The target is a protein containing a HipA N-terminal subdomain 1, and the sequence used may be just one domain of it.

Target: MIEKLKKKLWKVDGMDFIDNPSDSKGVFQLKYGKQLIGILTYEDSQWTFKYSDEFKTKKGLNPIIDFPDPDKVYINKQLWPFFASRIPSLNQPFQLRKINKANIKQDDSVGLLRLFGSETITNPFILLAL

Starting design, a 79-residue helical minibinder: QSFQELIRAYLEFRELYIIASEEKAFKKLKKVYQYIARRYDFYKKEGYDALDEDEKEILDFIYNTAKKYYDKAVAAKNQ

Backbone model:
């Protein structure tokens, strides 16, 4: 289902470029206000998401639908929809110019998330690249 | 009102669900759920045969998942 959602939302590309293997590394903090929700990491050609201890002990937030078990460490080769939805369609000329100006390749999922992840307007959460 | 708009509404629903204990977020979650439910009803009544097989599967998934988590948010708010 996630693959079909990605394909339909971005049509023929975008998602395929995000899954390219890489030696790049990245660490991102997912925050709501000052509250740390969890840590997203890319290393050894895989994405890892883990909730913070603060999220697990503080009640008042529901789990992210992609990560329904707060105690589990989530590992995937592909970026989950919660984070991937922050990357716009790269077929648009404006977005292509933006990534070219930043010297980021279309298959650099870590670089794309650094560029677009913190600037998402439709998302109340802050994704801070470290 | 494209099918892509329905998918984007579902992505917004998923993020609002996380903070649905907050009154402003719950009100918006309800509006987004109602939009998803109206689009589902429209497609099931008038547009279903025009959808490809993947779109049919996505439509049913989006509605069923949004209903499941909306009902959870309502139940949690009533506690």
């Amino acid at each position: 289902m996630i693959e079909k959602l990605k394909k339909k939302l971005w049509k023929v590309d975008g998602m395929d470029f995000i899954d390219n293997p890489s030696d790049s590394k990245g660490v991102f903090q997912l925050k709501y206000g000052k509250q740390l929700i969890g840590i997203l990491t890319y290393e050894d050609s895989q994405w890892t998401f883990k909730y913070s201890d603060e999220f697990k002990t503080k009640k008042g937030l529901n789990p992210i639908i992609d990560f329904p078990d707060p105690d589990k460490v989530y590992i995937n080769k592909q970026l989950w929809p919660f984070f991937a939805s922050r990357i716009p369609s790269l077929n648009q000329p404006f977005q292509l110019r933006k990534i070219n100006k930043a010297n980021i390749k279309q298959d650099d999922s870590v670089g794309l998330l650094r560029l677009f992840g913190s600037e998402t307007i439709t998302n109340p959460f802050i994704l801070l690249a470290l | 009102q494209s099918f892509q708009e329905l998918i984007r509404a579902y992505l917004e629903f998923r993020e609002l669900y996380i903070i649905a204990s907050e009154e402003k977020a719950f009100k918006k979650l309800k509006k987004v759920y109602q939009y998803i439910a109206r689009r589902y009803d429209f497609y099931k009544k008038e547009g279903y045969d025009a959808l490809d097989e993947d779109e049919k599967e996505i439509l049913d998934f989006i509605y069923n998942t949004a209903k499941k988590y909306y009902d959870k948010a309502v139940a949690a708010k009533n506690q």

The target's site includes an N-terminal helix bearing Lys4, Leu5, Lys8 and Leu9, a loop from Gly60 to Asp66, and a helical stretch carrying Phe82 and Arg86, along with Tyr32 on a strand and Phe125 in another loop. The binder meets it mainly with its first and third helices. All structures and binding changes here are computed rather than measured. Each variant is built on the incumbent, the best design so far.

## Y17N, I58E, Y69T

Following Y17N, I58E and Y69T, the binder is predicted to bind far more weakly. Its Tyr17 and Tyr69 lay against target Ile65, and its Ile58 against target Lys4, Leu5 and Lys8. Stripping nonpolar surface from both patches may be too much, but with no reliable pose the cause cannot be located.

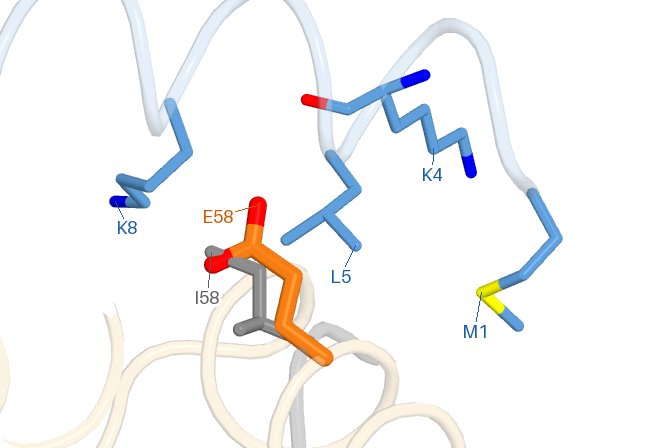
I58E beside target Met1, Lys4, Leu5 and Lys8, with the old side chain gray, the new one orange and target residues blue. Only one of the repeated predictions is pictured each time, with dashes for its possible hydrogen bonds; the text goes by what most predictions agree on, which may be fewer bonds.

## E22Q, E55K

Carrying E22Q and E55K, the modelled complex appears about as stable as the incumbent. In the binder's loop, Gln22 keeps the hydrogen bond to target Tyr32, which needs no charge. Binder Lys55 and Asp52 no longer pair with target Lys8, but binder Asp54 takes up a salt bridge there, perhaps compensating.

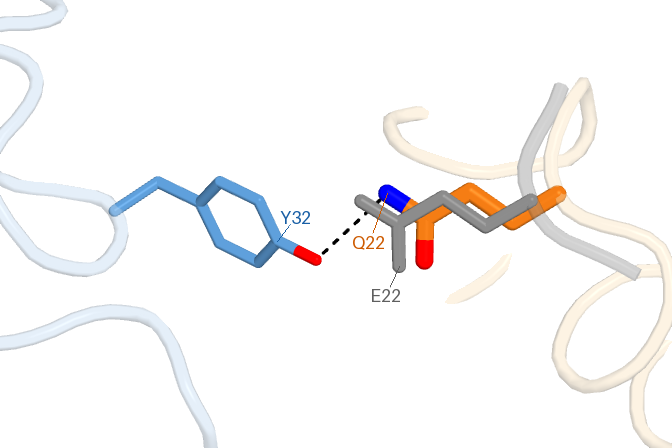
E22Q beside target Tyr32.

## Y17K

The Y17K variant is predicted to be much the weaker binder, and it finds no dependable pose. Binder Tyr17, late in the first helix, packs against target Asn62 and Ile65 and makes a backbone hydrogen bond to Asn62. A flexible, charged lysine probably cannot replace the ring's broad surface.

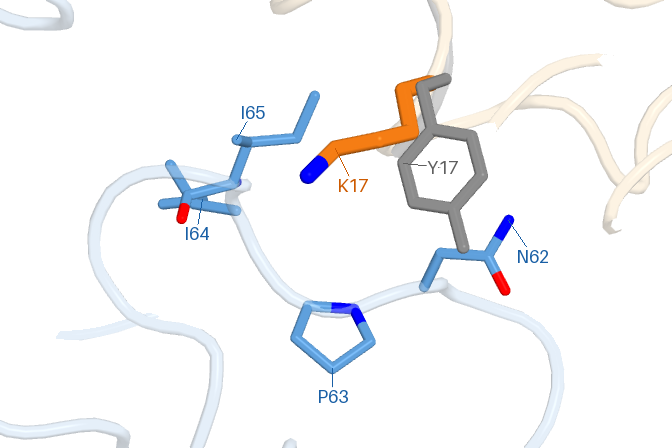
Y17K laid onto the earlier design's pose, beside target Asn62, Pro63, Ile64 and Ile65.

## I19V

Following I19V, predicted binding is weaker. At the end of the binder's first helix, valine still touches target Tyr32 and Leu61 and adds Phe125, so the contacts do not explain the loss. With one carbon fewer, it may fill the space less snugly.

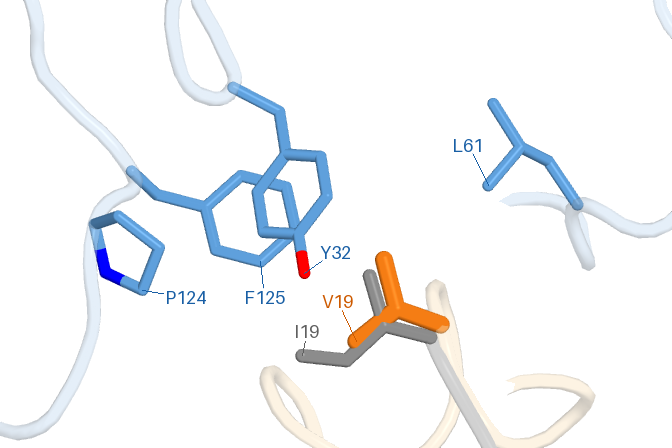
I19V among target Tyr32, Leu61, Pro124 and Phe125.

## E15D, Y17T, I19V

With E15D, Y17T and I19V, the computed complex looks far less stable than the incumbent. The binder's shorter Asp15 keeps a hydrogen bond to target Asn123 but loses the Arg86 salt bridge and the Phe125 contact. Binder Thr17 holds the backbone bond to target Asn62 without packing on it or on Ile65. Both losses may add to the cost already seen for Val19.

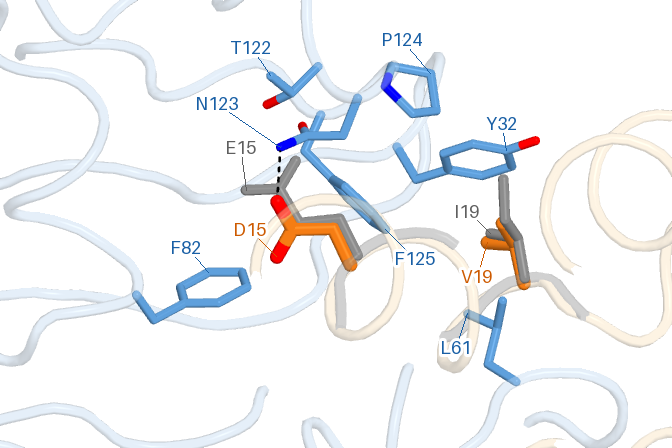
E15D and I19V near target Tyr32, Leu61, Phe82, Asn123 and Phe125.

## I18H

I18H gives a far weaker binder in the prediction, with no trustworthy pose. Binder Ile18 nestles among target Ile64, Phe82 and Phe125 while its backbone bonds to that of Asn62. A flat, polar imidazole is presumably a poor fit for this greasy pocket.

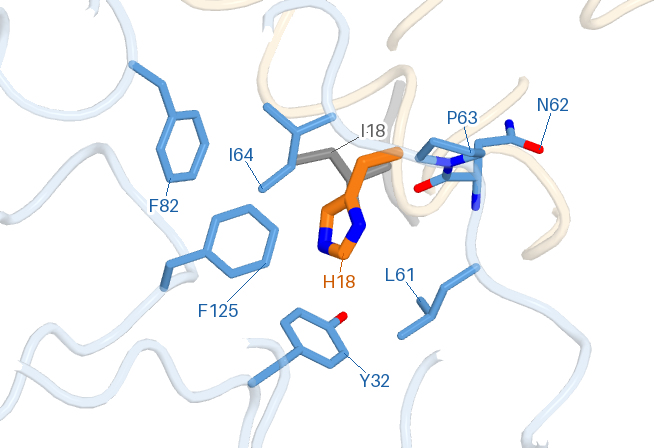
I18H near target Asn62, Ile64, Phe82 and Phe125.

## I18A, D54T

After I18A and D54T, the binder is expected to bind much more weakly. Its Ala18 retains the backbone bond and touches target Phe125, but no longer reaches Ile64 or Phe82. On the third helix, Thr54 gives up a salt bridge to target Lys4. I suspect the underfilled pocket, though the two effects are not separated.

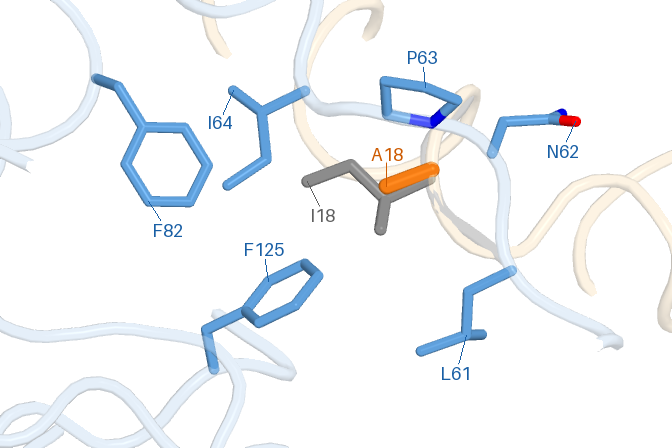
I18A near target Asn62, Ile64, Phe82 and Phe125.

## I7S, R14Q, I58T

Carrying I7S, R14Q and I58T, the modelled complex appears more stable, and this variant becomes the incumbent. Binder Gln14 loses arginine's salt bridge to target Asp66, keeps Ile65 and gains Phe82. Binder Ser7 and Thr58 shed contacts with the target's N-terminal helix, retaining only Leu9 and Lys8 respectively. Meanwhile binder Leu11 reaches target Pro81, and binder Phe61 reaches target Leu5. The helices may seat better, but no single substitution can take the credit.

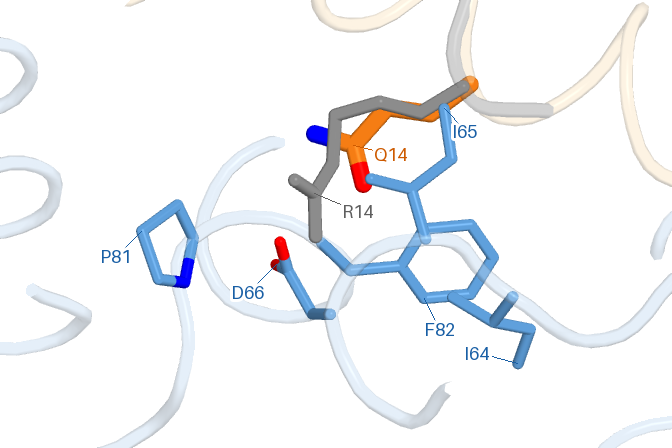
R14Q beside target Ile65, Asp66, Pro81 and Phe82.

## R8I, L11P, F61A

The variant with R8I, L11P and F61A is predicted to be neither stronger nor weaker. Binder Ile8 loses a salt bridge to target Asp13, Pro11 keeps target Ser85 but drops Pro81, and Ala61 keeps target Met1 but drops Leu5. Binder Ile62 now touches that leucine, which may compensate. The tolerance is surprising, since proline usually strains a helix.

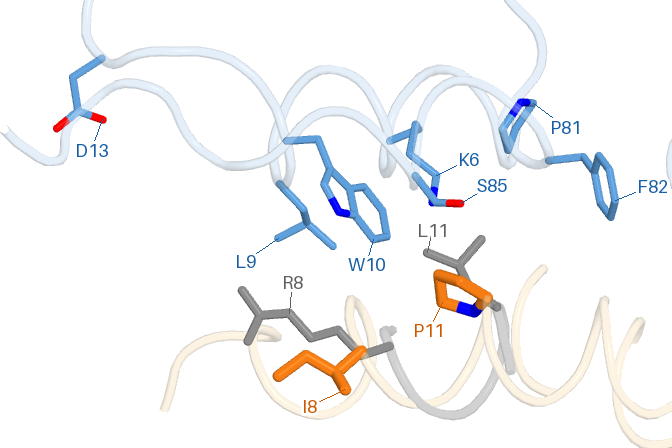
L11P and R8I near target Leu9, Asp13, Pro81 and Ser85.

## I18L

Following I18L, predicted binding is far weaker. Binder Leu18 keeps the backbone bond and packs on target Leu61, Ile64 and Phe125, but misses Phe82. The two side chains are isomers, so the pocket seems to read shape as well as hydrophobicity.

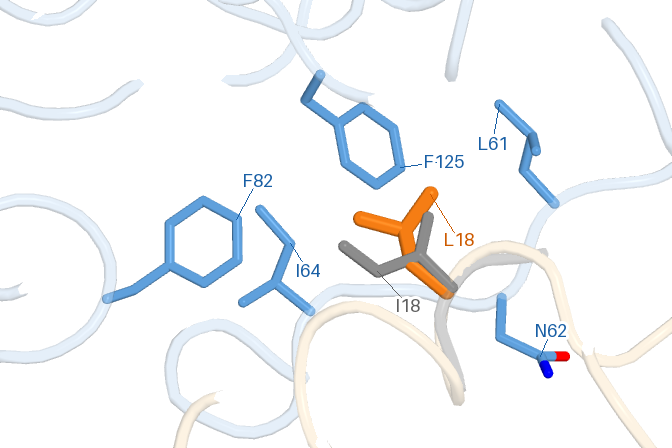
I18L among target Leu61, Asn62, Ile64, Phe82 and Phe125.

## Y10I, L11F, A20K

With Y10I, L11F and A20K, the computed complex appears far less stable and has no reliable pose. Binder Tyr10 lay on target Leu5, Leu11 on target Pro81 and Ser85, and Ala20 just grazed target Asn62. The larger phenylalanine or lysine might crowd the interface, or the tyrosine ring may be missed.

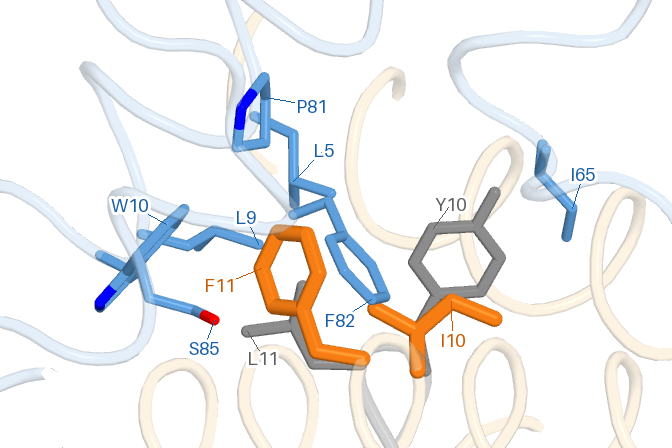
L11F and Y10I near target Leu5, Leu9, Pro81 and Ser85.

## Q14E, I18Y, S21N

The Q14E, I18Y, S21N variant is predicted to be a much weaker binder. Its Tyr18 leaves target Ile64 and Phe82 for Tyr32, Ile37 and Phe55, suggesting that the ring does not fit where isoleucine did. Binder Glu14 pairs with target Lys6 but lies near the like-charged Asp66, and binder Glu15 loses target Phe82 and Arg86. Binder Asn21 preserves serine's hydrogen bond to the target's Gly60 backbone.

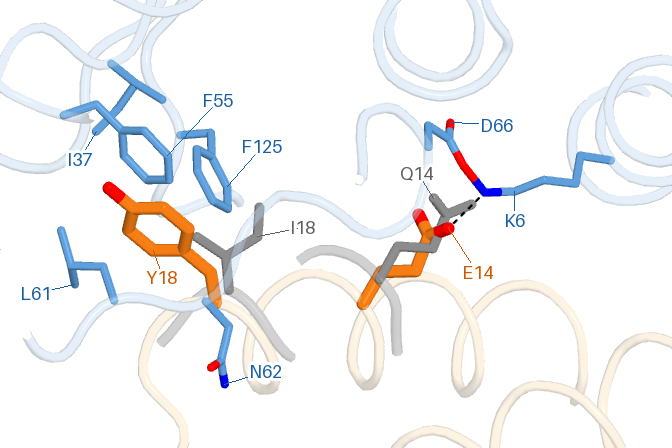
I18Y and Q14E near target Lys6, Ile37, Phe55, Asp66 and Phe125.

## E15Y

Following E15Y, the binder is predicted to bind more strongly, and it becomes the incumbent. Its Tyr15 trades the salt bridge with target Arg86 for a hydrogen bond, adds another to the Phe82 backbone, and packs on Phe82, Asn123 and Phe125. Binder Ile19 also reaches target Pro124. A ring tipped with a hydroxyl likely suits this mix of aromatic and polar partners better than a carboxylate does.

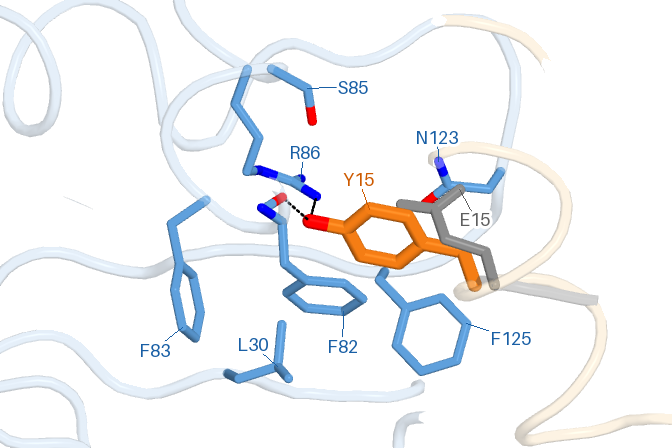
E15Y among target Phe82, Arg86, Asn123 and Phe125.

## S7D, I18S, I19M

Carrying S7D, I18S and I19M, the modelled complex looks far less stable. Binder Ser18 keeps its backbone bond but loses target Leu61, Ile64 and Phe82. Binder Met19 loses target Phe125, and Asp7 only brushes target Leu9. The vacated pocket is a likely cause, though not an isolated one.

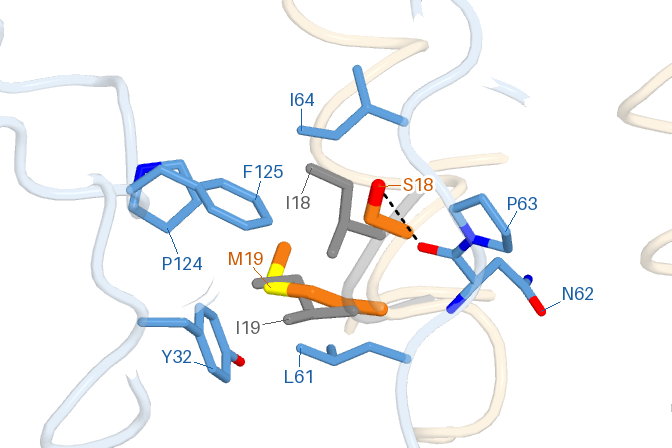
I18S and I19M near target Tyr32, Leu61, Ile64, Pro124 and Phe125.

## E12S, Y15E, T58I

The variant with E12S, Y15E and T58I is predicted to be the weaker binder. Its Glu15 regains the salt bridge to target Arg86 but forfeits the bond to the Phe82 backbone, and its Ser12 lets go of target Thr122. Binder Ile58 recovers target Lys4 and Leu5, apparently without making up the difference.

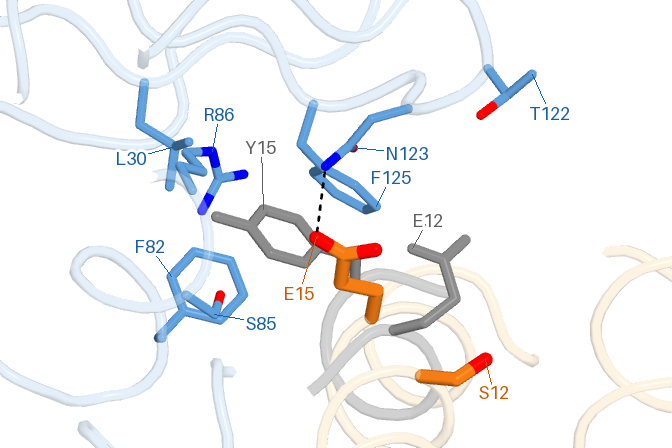
Y15E and E12S near target Phe82, Arg86, Thr122 and Phe125.

## E12D, I62T

After E12D and I62T, predicted binding is about as strong as before, and the incumbent stays. Binder Asp12 merely grazes target Thr122, where glutamate packed, while binder position 62 skims target Leu9 with either side chain. Both positions seem peripheral.

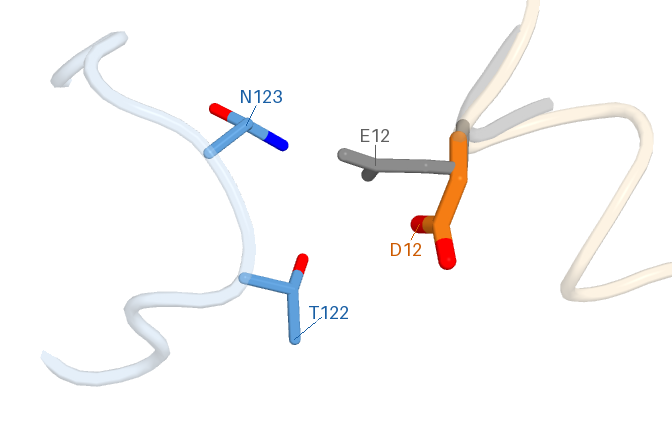
E12D beside target Thr122 and Asn123.

## E12S, Y15E, E46N

With E12S, Y15E and E46N, the computed complex appears less stable. Binder position 46, on the second helix, has no lasting target contact before or after. Binder Ser12 again loses target Thr122, and Glu15 again pairs with target Arg86 but lacks the Phe82 backbone bond. Since tyrosine alone improved the prediction, its removal is the likeliest explanation.

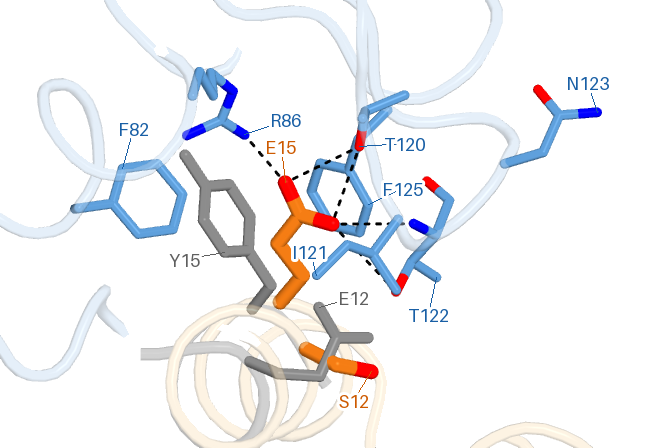
Y15E and E12S near target Phe82, Arg86, Thr122 and Asn123.

## S7I, A25G

The S7I, A25G variant is predicted to be the stronger binder and becomes the incumbent. Binder Ile7 packs on target Leu9, as serine did, and position 25 on the second helix stays clear of the target. Binder Glu57 gains target Met1. Isoleucine may cover the leucine better, but the contacts say little about which substitution helps.

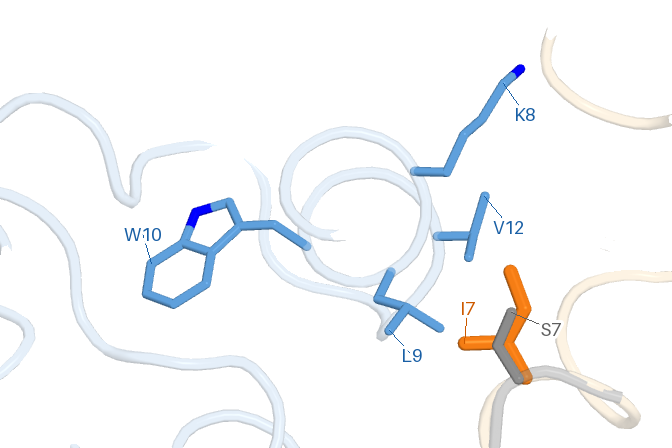
S7I beside target Lys8, Leu9, Trp10 and Val12.

## What the target wants

That last variant is the best overall, with a confidently modelled interface and far stronger predicted binding than the start. It carries R14Q, E15Y, A25G and I58T, with position 7 back to isoleucine.

Final design: QSFQELIRAYLEFQYLYIIASEEKGFKKLKKVYQYIARRYDFYKKEGYDALDEDEKETLDFIYNTAKKYYDKAVAAKNQ

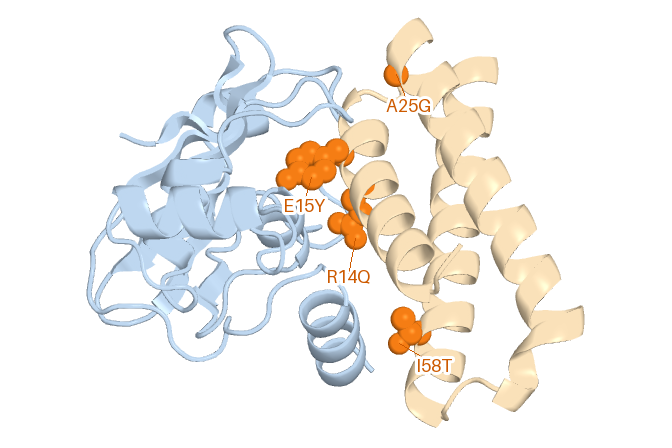
The final complex, with the target pale blue, the binder pale orange and side chains that differ from the start as orange spheres.

The predictions favor an interface centered on the end of the binder's first helix. Position 18 wants isoleucine, packed among target Leu61, Ile64, Phe82 and Phe125. Position 17 wants tyrosine against target Asn62 and Ile65, and position 19 prefers isoleucine to valine beside target Tyr32. At position 15, tyrosine outdoes glutamate, combining packing with hydrogen bonds to target Phe82 and Arg86. Glutamine serves at position 14 and isoleucine at 7, though neither was tested alone.

The binder's edges look more forgiving. Its acidic residues meet target Lys4 and Lys8, but one set of salt bridges can apparently stand in for another, and positions 12, 22, 55, 61 and 62 tolerated change. The predictions argue against removing the ring at 17, shortening 19, or making 18 smaller, bulkier, polar or even differently branched.